The starting design was a 93-residue minibinder directed at a copper chaperone from a Betaproteobacteria bacterium.

Target sequence: MQMTEFHIDGMTCGGCEQSVKKIILSIDGVDHVSVARSEGGARVIWRPTLPADQRAAAARQICDSVSAAGFDCAVR

Starting design: SFLFLLGKMSMKEFIEAVKEEAKKNGVEAEGSYPPELSPETKATIFEMEREDIRKMLNGEAEPEKEITFEDKNGNPVISFHLRLTEEQRKKLQ

Co-folded model of the target and the binder:
Amino acid sequence: MQMTEFHIDGMTCGGCEQSVKKIILSIDGVDHVSVARSEGGARVIWRPTLPADQRAAAARQICDSVSAAGFDCAVR
Amino acid sequence: SFLFLLGKMSMKEFIEAVKEEAKKNGVEAEGSYPPELSPETKATIFEMEREDIRKMLNGEAEPEKEITFEDKNGNPVISFHLRLTEEQRKKLQ
Repeated sequence: MQMTEFHIDGMTCGGCEQSVKKIILSIDGVDHVSVARSEGGARVIWRPTLPADQRAAAARQICDSVSAAGFDCAVR
Repeated sequence: SFLFLLGKMSMKEFIEAVKEEAKKNGVEAEGSYPPELSPETKATIFEMEREDIRKMLNGEAEPEKEITFEDKNGNPVISFHLRLTEEQRKKLQ
């Protein structure tokens, strides 16, 4: 499937959700995103044509960028 | 194929399939009708819903949740609300 789930700690307000969402959407290969503070995470739907190795690389980019913004991030 | 069938569905038919999958498992679902989605994206969302329903029925997730996906521009493109029925909630107590 073309979806990756992320565990993201530290989203304490709606502004934090928006910040994480903007970071995720800035990464090439992301088609759709759902960020849910209540679930402590995010779900990313990739472009259908994005190969598995590129999805894995983009997922690492997302975690690196989200972590740099001050949140704990891991692929779930 | 399932992917071929998803590609032939209108978005209205797709939302009804999402709601019917929830209903047969004792979960209520509401959804909005977004712009057209690719068959791969429809398949991904449908499988996500099945997993969410499984977690809700097993007490591994909240008994009521709203899920919204946004596109690259930040526009909501699909939104649906899942809620366990009262009968299903009682089974978790």

The binder's second strand ran alongside a target strand, with backbone hydrogen bonds to target Val33 and Ser34. Its third helix lay across target Met3, Arg43 and Ile45, and salt bridges reached target Lys21, Glu39 and Arg43. All structures and outcomes described here were computed, not measured. Each step changed the best binder so far, called the reference.

## Step 1: Positions 35, 70 and 88

The binder received glycine in place of Pro35, valine in place of Glu70 and leucine in place of Gln88. Only Glu70 had made steady contacts, packing and forming a salt bridge with target Lys21 and bonding to the backbone of target Val33. With these changes, the target was predicted to find the binder a far tighter partner.

Val70 kept the backbone bond and packed against both target residues, while binder Leu37 gained contact with target His32. Valine's preference for strands and glycine's flexibility may have helped, but no change was isolated. All three were carried forward as the new reference.

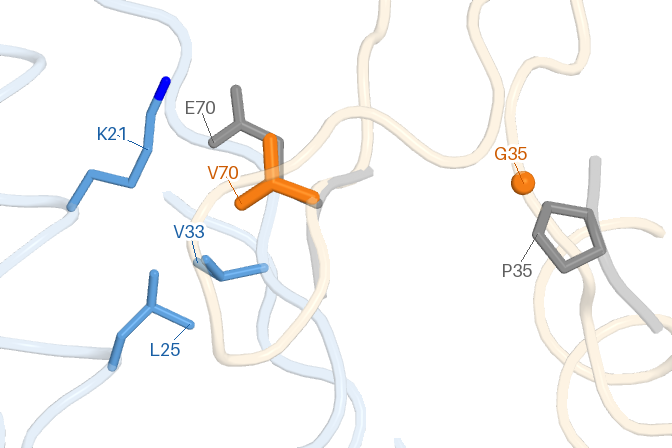
Valine in place of Glu70 and glycine in place of Pro35, with old side chains gray, new ones orange and target Lys21, Leu25 and Val33 blue. The close-ups each come from a single predicted structure, whose polar contacts are dashed; the text counts only contacts that most of the models share.

## Step 2: Positions 37, 67 and 71

This step put aspartate in place of both Leu37 and Ile67, and glutamine in place of Asp71. Leu37 had rested on target His32, while the other two only grazed the target. For predicted binding, the combination was severely detrimental.

No reliable bound arrangement emerged. Replacing two hydrophobic side chains with charges may have disturbed the interface or the binder's fold.

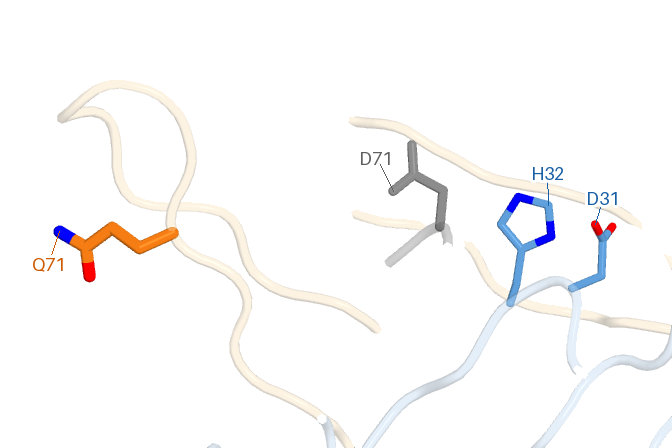
Glutamine in place of Asp71 near target Asp31 and His32, with the variant laid onto the reference's pose.

## Step 3: Positions 37, 69 and 70

The changes were phenylalanine in place of Leu37, valine in place of Phe69 and alanine in place of Val70. Leu37 had touched target His32; Phe69, target Val33, Ser34 and Ile45; and Val70, target Lys21 and Val33. The variant's modelled interaction lost strength against the reference.

Phe37 and Val69 both met target His32, but the former packing of positions 69 and 70 disappeared, leaving Ala70 only its backbone bond. The smaller strand residues probably covered the target less well, and gains elsewhere, including a salt bridge from binder Lys55 to target Glu5, did not compensate.

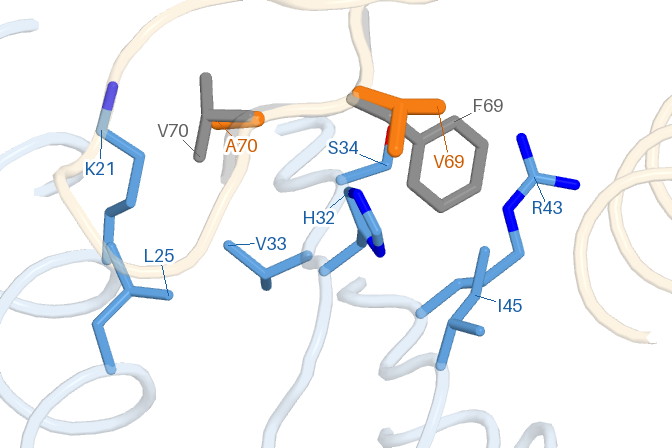
Valine in place of Phe69 and alanine in place of Val70, with target Lys21, His32, Val33, Ser34 and Ile45 among the residues drawn.

## Step 4: Positions 44, 45 and 77

Tryptophan went in place of Thr44, tyrosine in place of binder Ile45 and arginine in place of Val77. The first two old residues had contacted target Ile45, with Thr44 also reaching target Met1, and Val77 had touched target His32. The computed verdict on binding was strongly unfavorable.

The binder could not be placed with confidence. Two bulky rings may have crowded the helix face, although the arginine could also have been responsible.

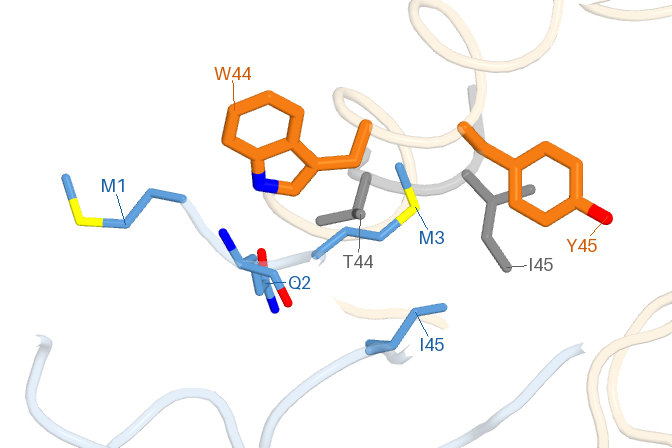
Tryptophan in place of Thr44 and tyrosine in place of binder Ile45, with target Met1, Gln2, Met3 and Ile45.

## Step 5: Position 65

Arginine was tried in place of Lys65, which had paired with target Glu39 close to the like charge of target Arg43. Relative to the reference, the change made the predicted interaction neither stronger nor weaker.

Arg65 reproduced both the attraction and the nearby repulsion, which plausibly explained the tie. Lysine was retained.

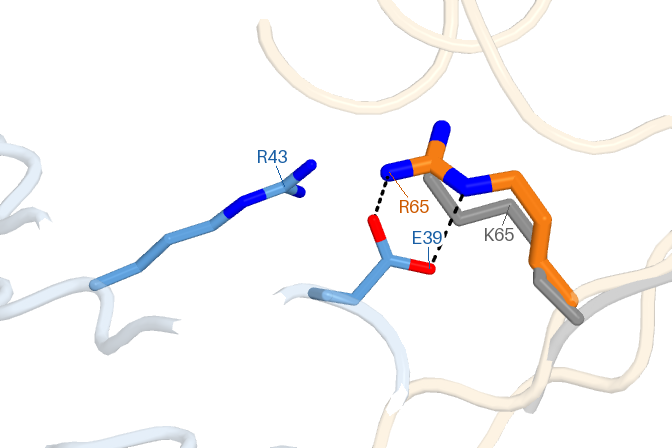
Arginine in place of Lys65, with target Glu39 and Arg43.

## Step 6: Position 48

The binder received tyrosine in place of Met48, which had lain against target Met3 and Arg43. The target was expected to find this variant a looser partner.

Tyr48 touched target Met1, Met3 and Glu5 but left Arg43, and binder Thr44 lost contact with target Ile45. A rigid ring probably fitted this surface less well than flexible methionine.

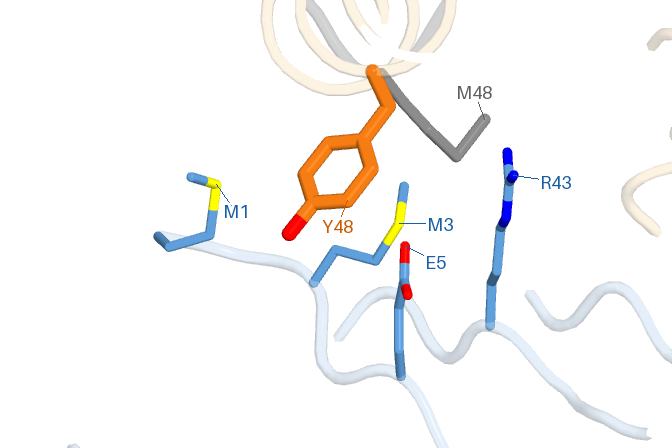
Tyrosine in place of Met48, with target Met1, Met3, Glu5 and Arg43.

## Step 7: Position 69

Tyrosine went in place of Phe69, whose ring had covered target Val33, Ser34 and Ile45. For modelled binding, the change was neutral.

Tyr69 kept target Ser34 and Ile45, exchanging contact with Val33 for packing and a hydrogen bond with target Arg43. The shared aromatic ring seemed to matter more than the added hydroxyl, and phenylalanine stayed.

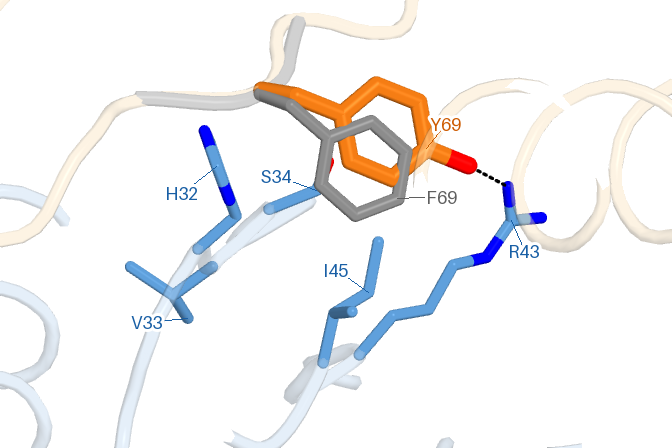
Tyrosine in place of Phe69, with target His32, Val33, Ser34, Arg43 and Ile45.

## Step 8: Position 74

This step put phenylalanine in place of Gly74, a loop residue that had only brushed target Leu25. The variant's predicted interaction kept the strength of the reference.

Phe74 lay against Lys21, Lys22 and Leu25 on the target's helix, while binder Val70 stopped packing against target Val33. Gain and loss may have cancelled, and the change was not kept.

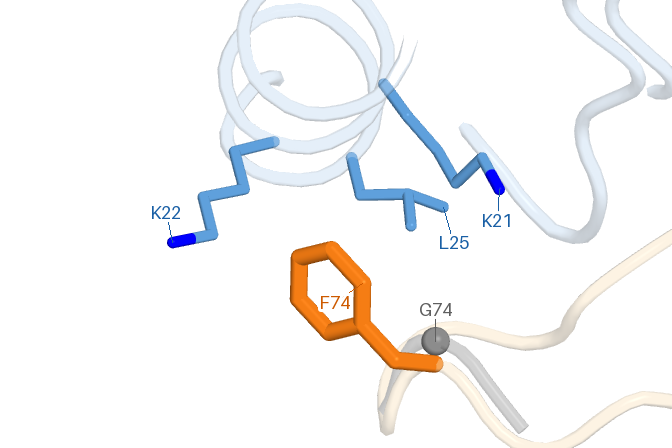
Phenylalanine in place of Gly74, with target Lys21, Lys22 and Leu25.

## Step 9: Position 69

Aspartate was tried in place of Phe69, the ring over target Val33, Ser34 and Ile45. The verdict on predicted binding was heavily unfavorable.

No dependable complex was obtained. Since tyrosine had been tolerated, the likely cause was the loss of the ring together with the cost of burying a charge.

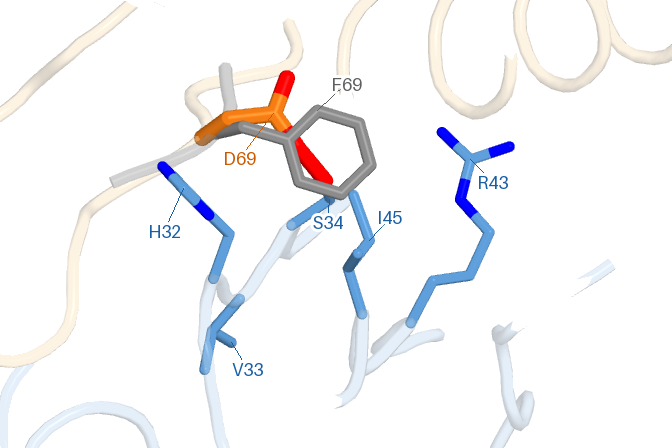
Aspartate in place of Phe69, with target His32, Val33, Ser34, Arg43 and Ile45.

## Step 10: Position 67

Asparagine went in place of Ile67, a strand residue in marginal contact with target Ser34 and Arg43. Compared with the reference, the computed interaction was neither stronger nor weaker.

Asn67 hydrogen-bonded to target Arg43, which lost its salt bridge with binder Glu49. One polar partner apparently substituted for another, and isoleucine was retained.

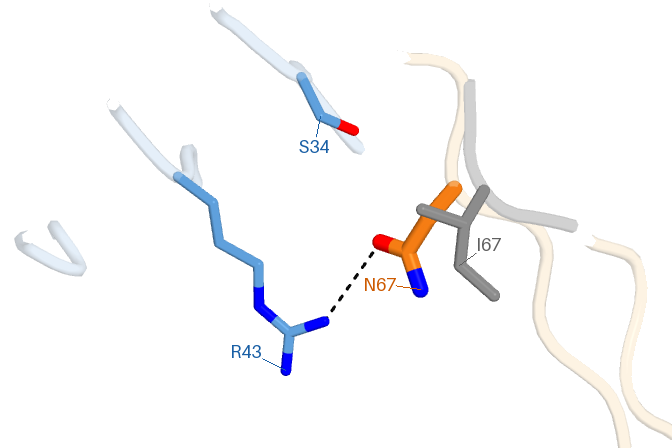
Asparagine in place of Ile67, with target Ser34 and Arg43.

## Step 11: Positions 44, 48 and 70

The changes were valine in place of Thr44, phenylalanine in place of Met48 and tyrosine in place of Val70. The two helix residues had together covered target Met1, Met3, Arg43 and Ile45, and Val70 had met target Lys21 and Val33. The target was predicted to find this binder a much looser partner.

Its position on the target was uncertain. A ring at position 48 may have hurt, as in step 6, but the three effects could not be separated.

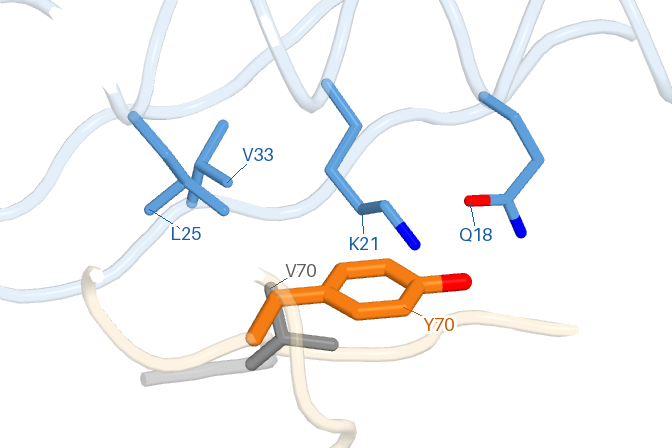
Tyrosine in place of Val70, with target Gln18, Lys21, Leu25 and Val33.

## Step 12: Position 72

The binder received aspartate in place of Lys72, a loop residue that had leaned on target Asp31. For expected binding, the charge reversal was neutral.

Asp72 made a backbone hydrogen bond with target Asp31 and a salt bridge with target Arg47. Competition from water may have limited their value, and the reference stood.

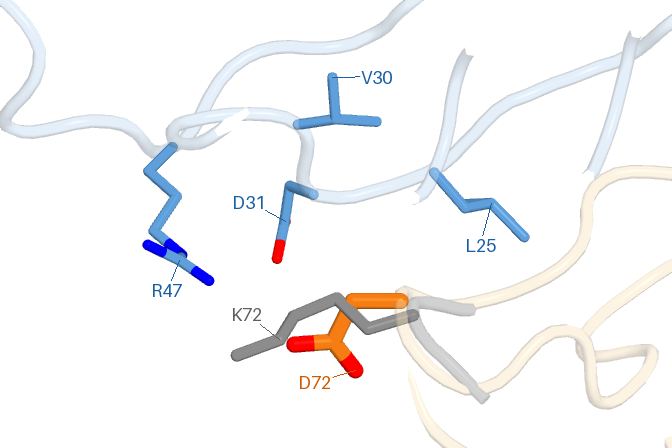
Aspartate in place of Lys72, with target Leu25, Val30, Asp31 and Arg47.

## Step 13: Positions 49, 68 and 70

Proline went in place of Glu49, serine in place of Thr68 and tryptophan in place of Val70. Glu49 had paired with target Arg43, Thr68 had bonded to target Ser34, and Val70 had touched target Lys21 and Val33. The modelled interaction lost strength against the reference.

The strand's backbone bonds survived, but Pro49 made no stable contact and Trp70 packed only against target Lys21. Proline may have strained the helix, or tryptophan may have fitted poorly.

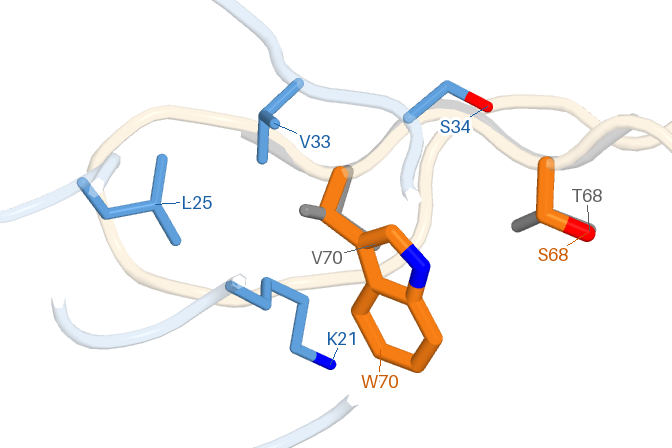
Tryptophan in place of Val70 and serine in place of Thr68, with target Lys21, Leu25, Val33 and Ser34.

## Step 14: Positions 45, 47 and 52

This step put alanine in place of binder Ile45, isoleucine in place of Glu47 and glutamate in place of Asp52. Respectively, the old residues had packed against target Ile45, skimmed target Met1 and formed a salt bridge with target Arg43. The computed binding verdict was sharply unfavorable.

No convincing binding mode remained. Lost hydrophobic bulk at position 45 and altered salt-bridge geometry at 52 were both plausible causes.

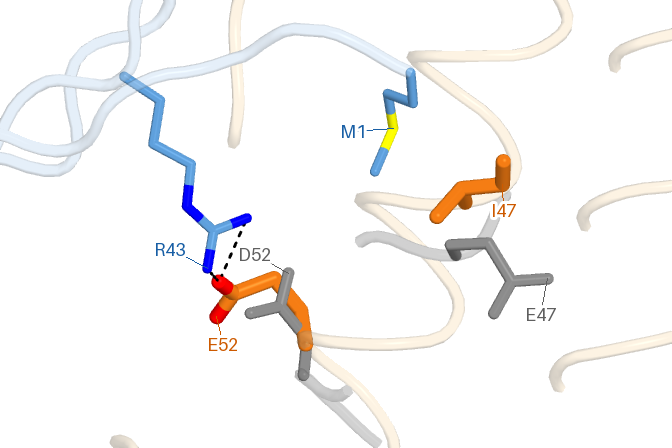
Glutamate in place of Asp52 and isoleucine in place of Glu47, with target Met1 and Arg43.

## Step 15: Position 44

Aspartate was tried in place of Thr44, which had rested against target Met1 and Ile45. Relative to the reference, this made the predicted interaction weaker.

Asp44 instead touched target Gln2 and hydrogen-bonded to its backbone. That bond probably did not repay the lost packing against nonpolar side chains.

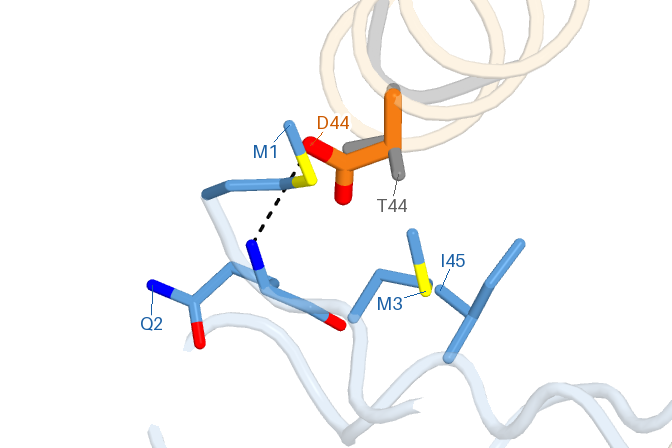
Aspartate in place of Thr44, with target Met1, Gln2, Met3 and Ile45.

## Step 16: Positions 41, 48 and 70

Tyrosine went in place of both Thr41 and Met48, and leucine in place of Val70. Thr41 had contacted target Ile45; Met48, target Met3 and Arg43; and Val70, target Lys21 and Val33. The target was expected to find this variant a far looser partner.

Both tyrosines spread over more of the target, Tyr41 reaching its Asp31 and His32, and Leu70 preserved valine's contacts. However, binder Leu37 and Val77 both lost target His32. Tyr41 may have displaced them, and Tyr48 had already been unfavorable alone.

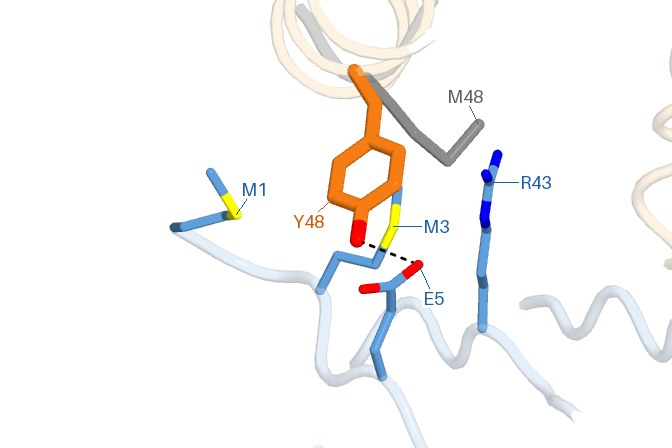
Tyrosine in place of Met48, with target Met1, Met3, Glu5 and Arg43.

## Step 17: Position 34

The binder received serine in place of Pro34, a loop residue without lasting target contact. For predicted binding, the change was beneficial, and it was carried forward.

The serine made no steady contact either, although binder Lys72 gained a backbone hydrogen bond with target Asp31. That bond had also appeared in unimproved variants, so the contacts did not explain the gain. A more flexible loop may have let the binder settle better.

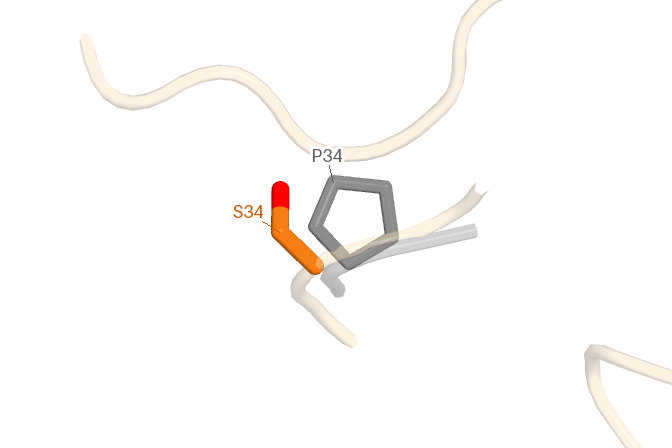
Serine in place of binder Pro34, with no target residue near enough to be drawn.

## The resulting design and the target's preferences

The best design came from step 17 and was predicted to bind far better than the start, with a confidently modelled interface. It carried serine in place of Pro34, glycine in place of Pro35, valine in place of Glu70 and leucine in place of Gln88.

Final design: SFLFLLGKMSMKEFIEAVKEEAKKNGVEAEGSYSGELSPETKATIFEMEREDIRKMLNGEAEPEKEITFVDKNGNPVISFHLRLTEELRKKLQ

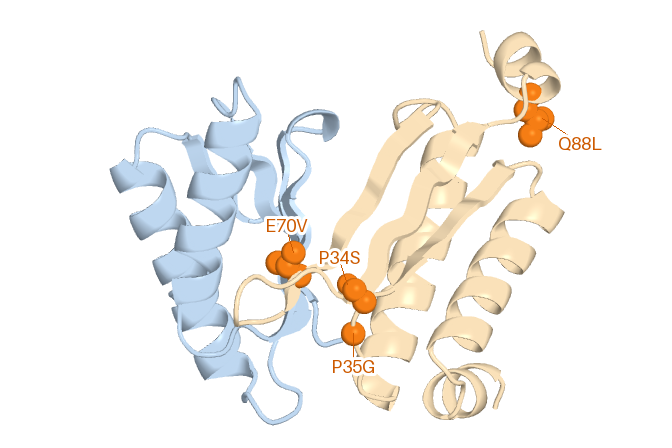
The final complex, with the target pale blue, the binder pale orange and the side chains that differ from the start as orange spheres.

The predictions favored a binder whose backbone at positions 68, 70 and 72 bonded to target Ser34, Val33 and Asp31. Position 69 called for an aromatic ring over target Ser34 and Ile45. The best designs had compact valine at 70 and leucine at 37 against target His32, though neither position was varied alone. On the helix, the favored face had threonine at 41 and 44, isoleucine at 45 and flexible methionine at 48. Around it, acidic residues at 49 and 52 faced target Arg43, and either lysine or arginine at 65 faced target Glu39.

The predictions argued against aspartate at 44 or 69, tyrosine at 48 and proline at 34. Combined changes also cautioned, less decisively, against bulky rings elsewhere on the helix face. New contacts from positions 67, 72 and 74 did not by themselves improve predicted binding.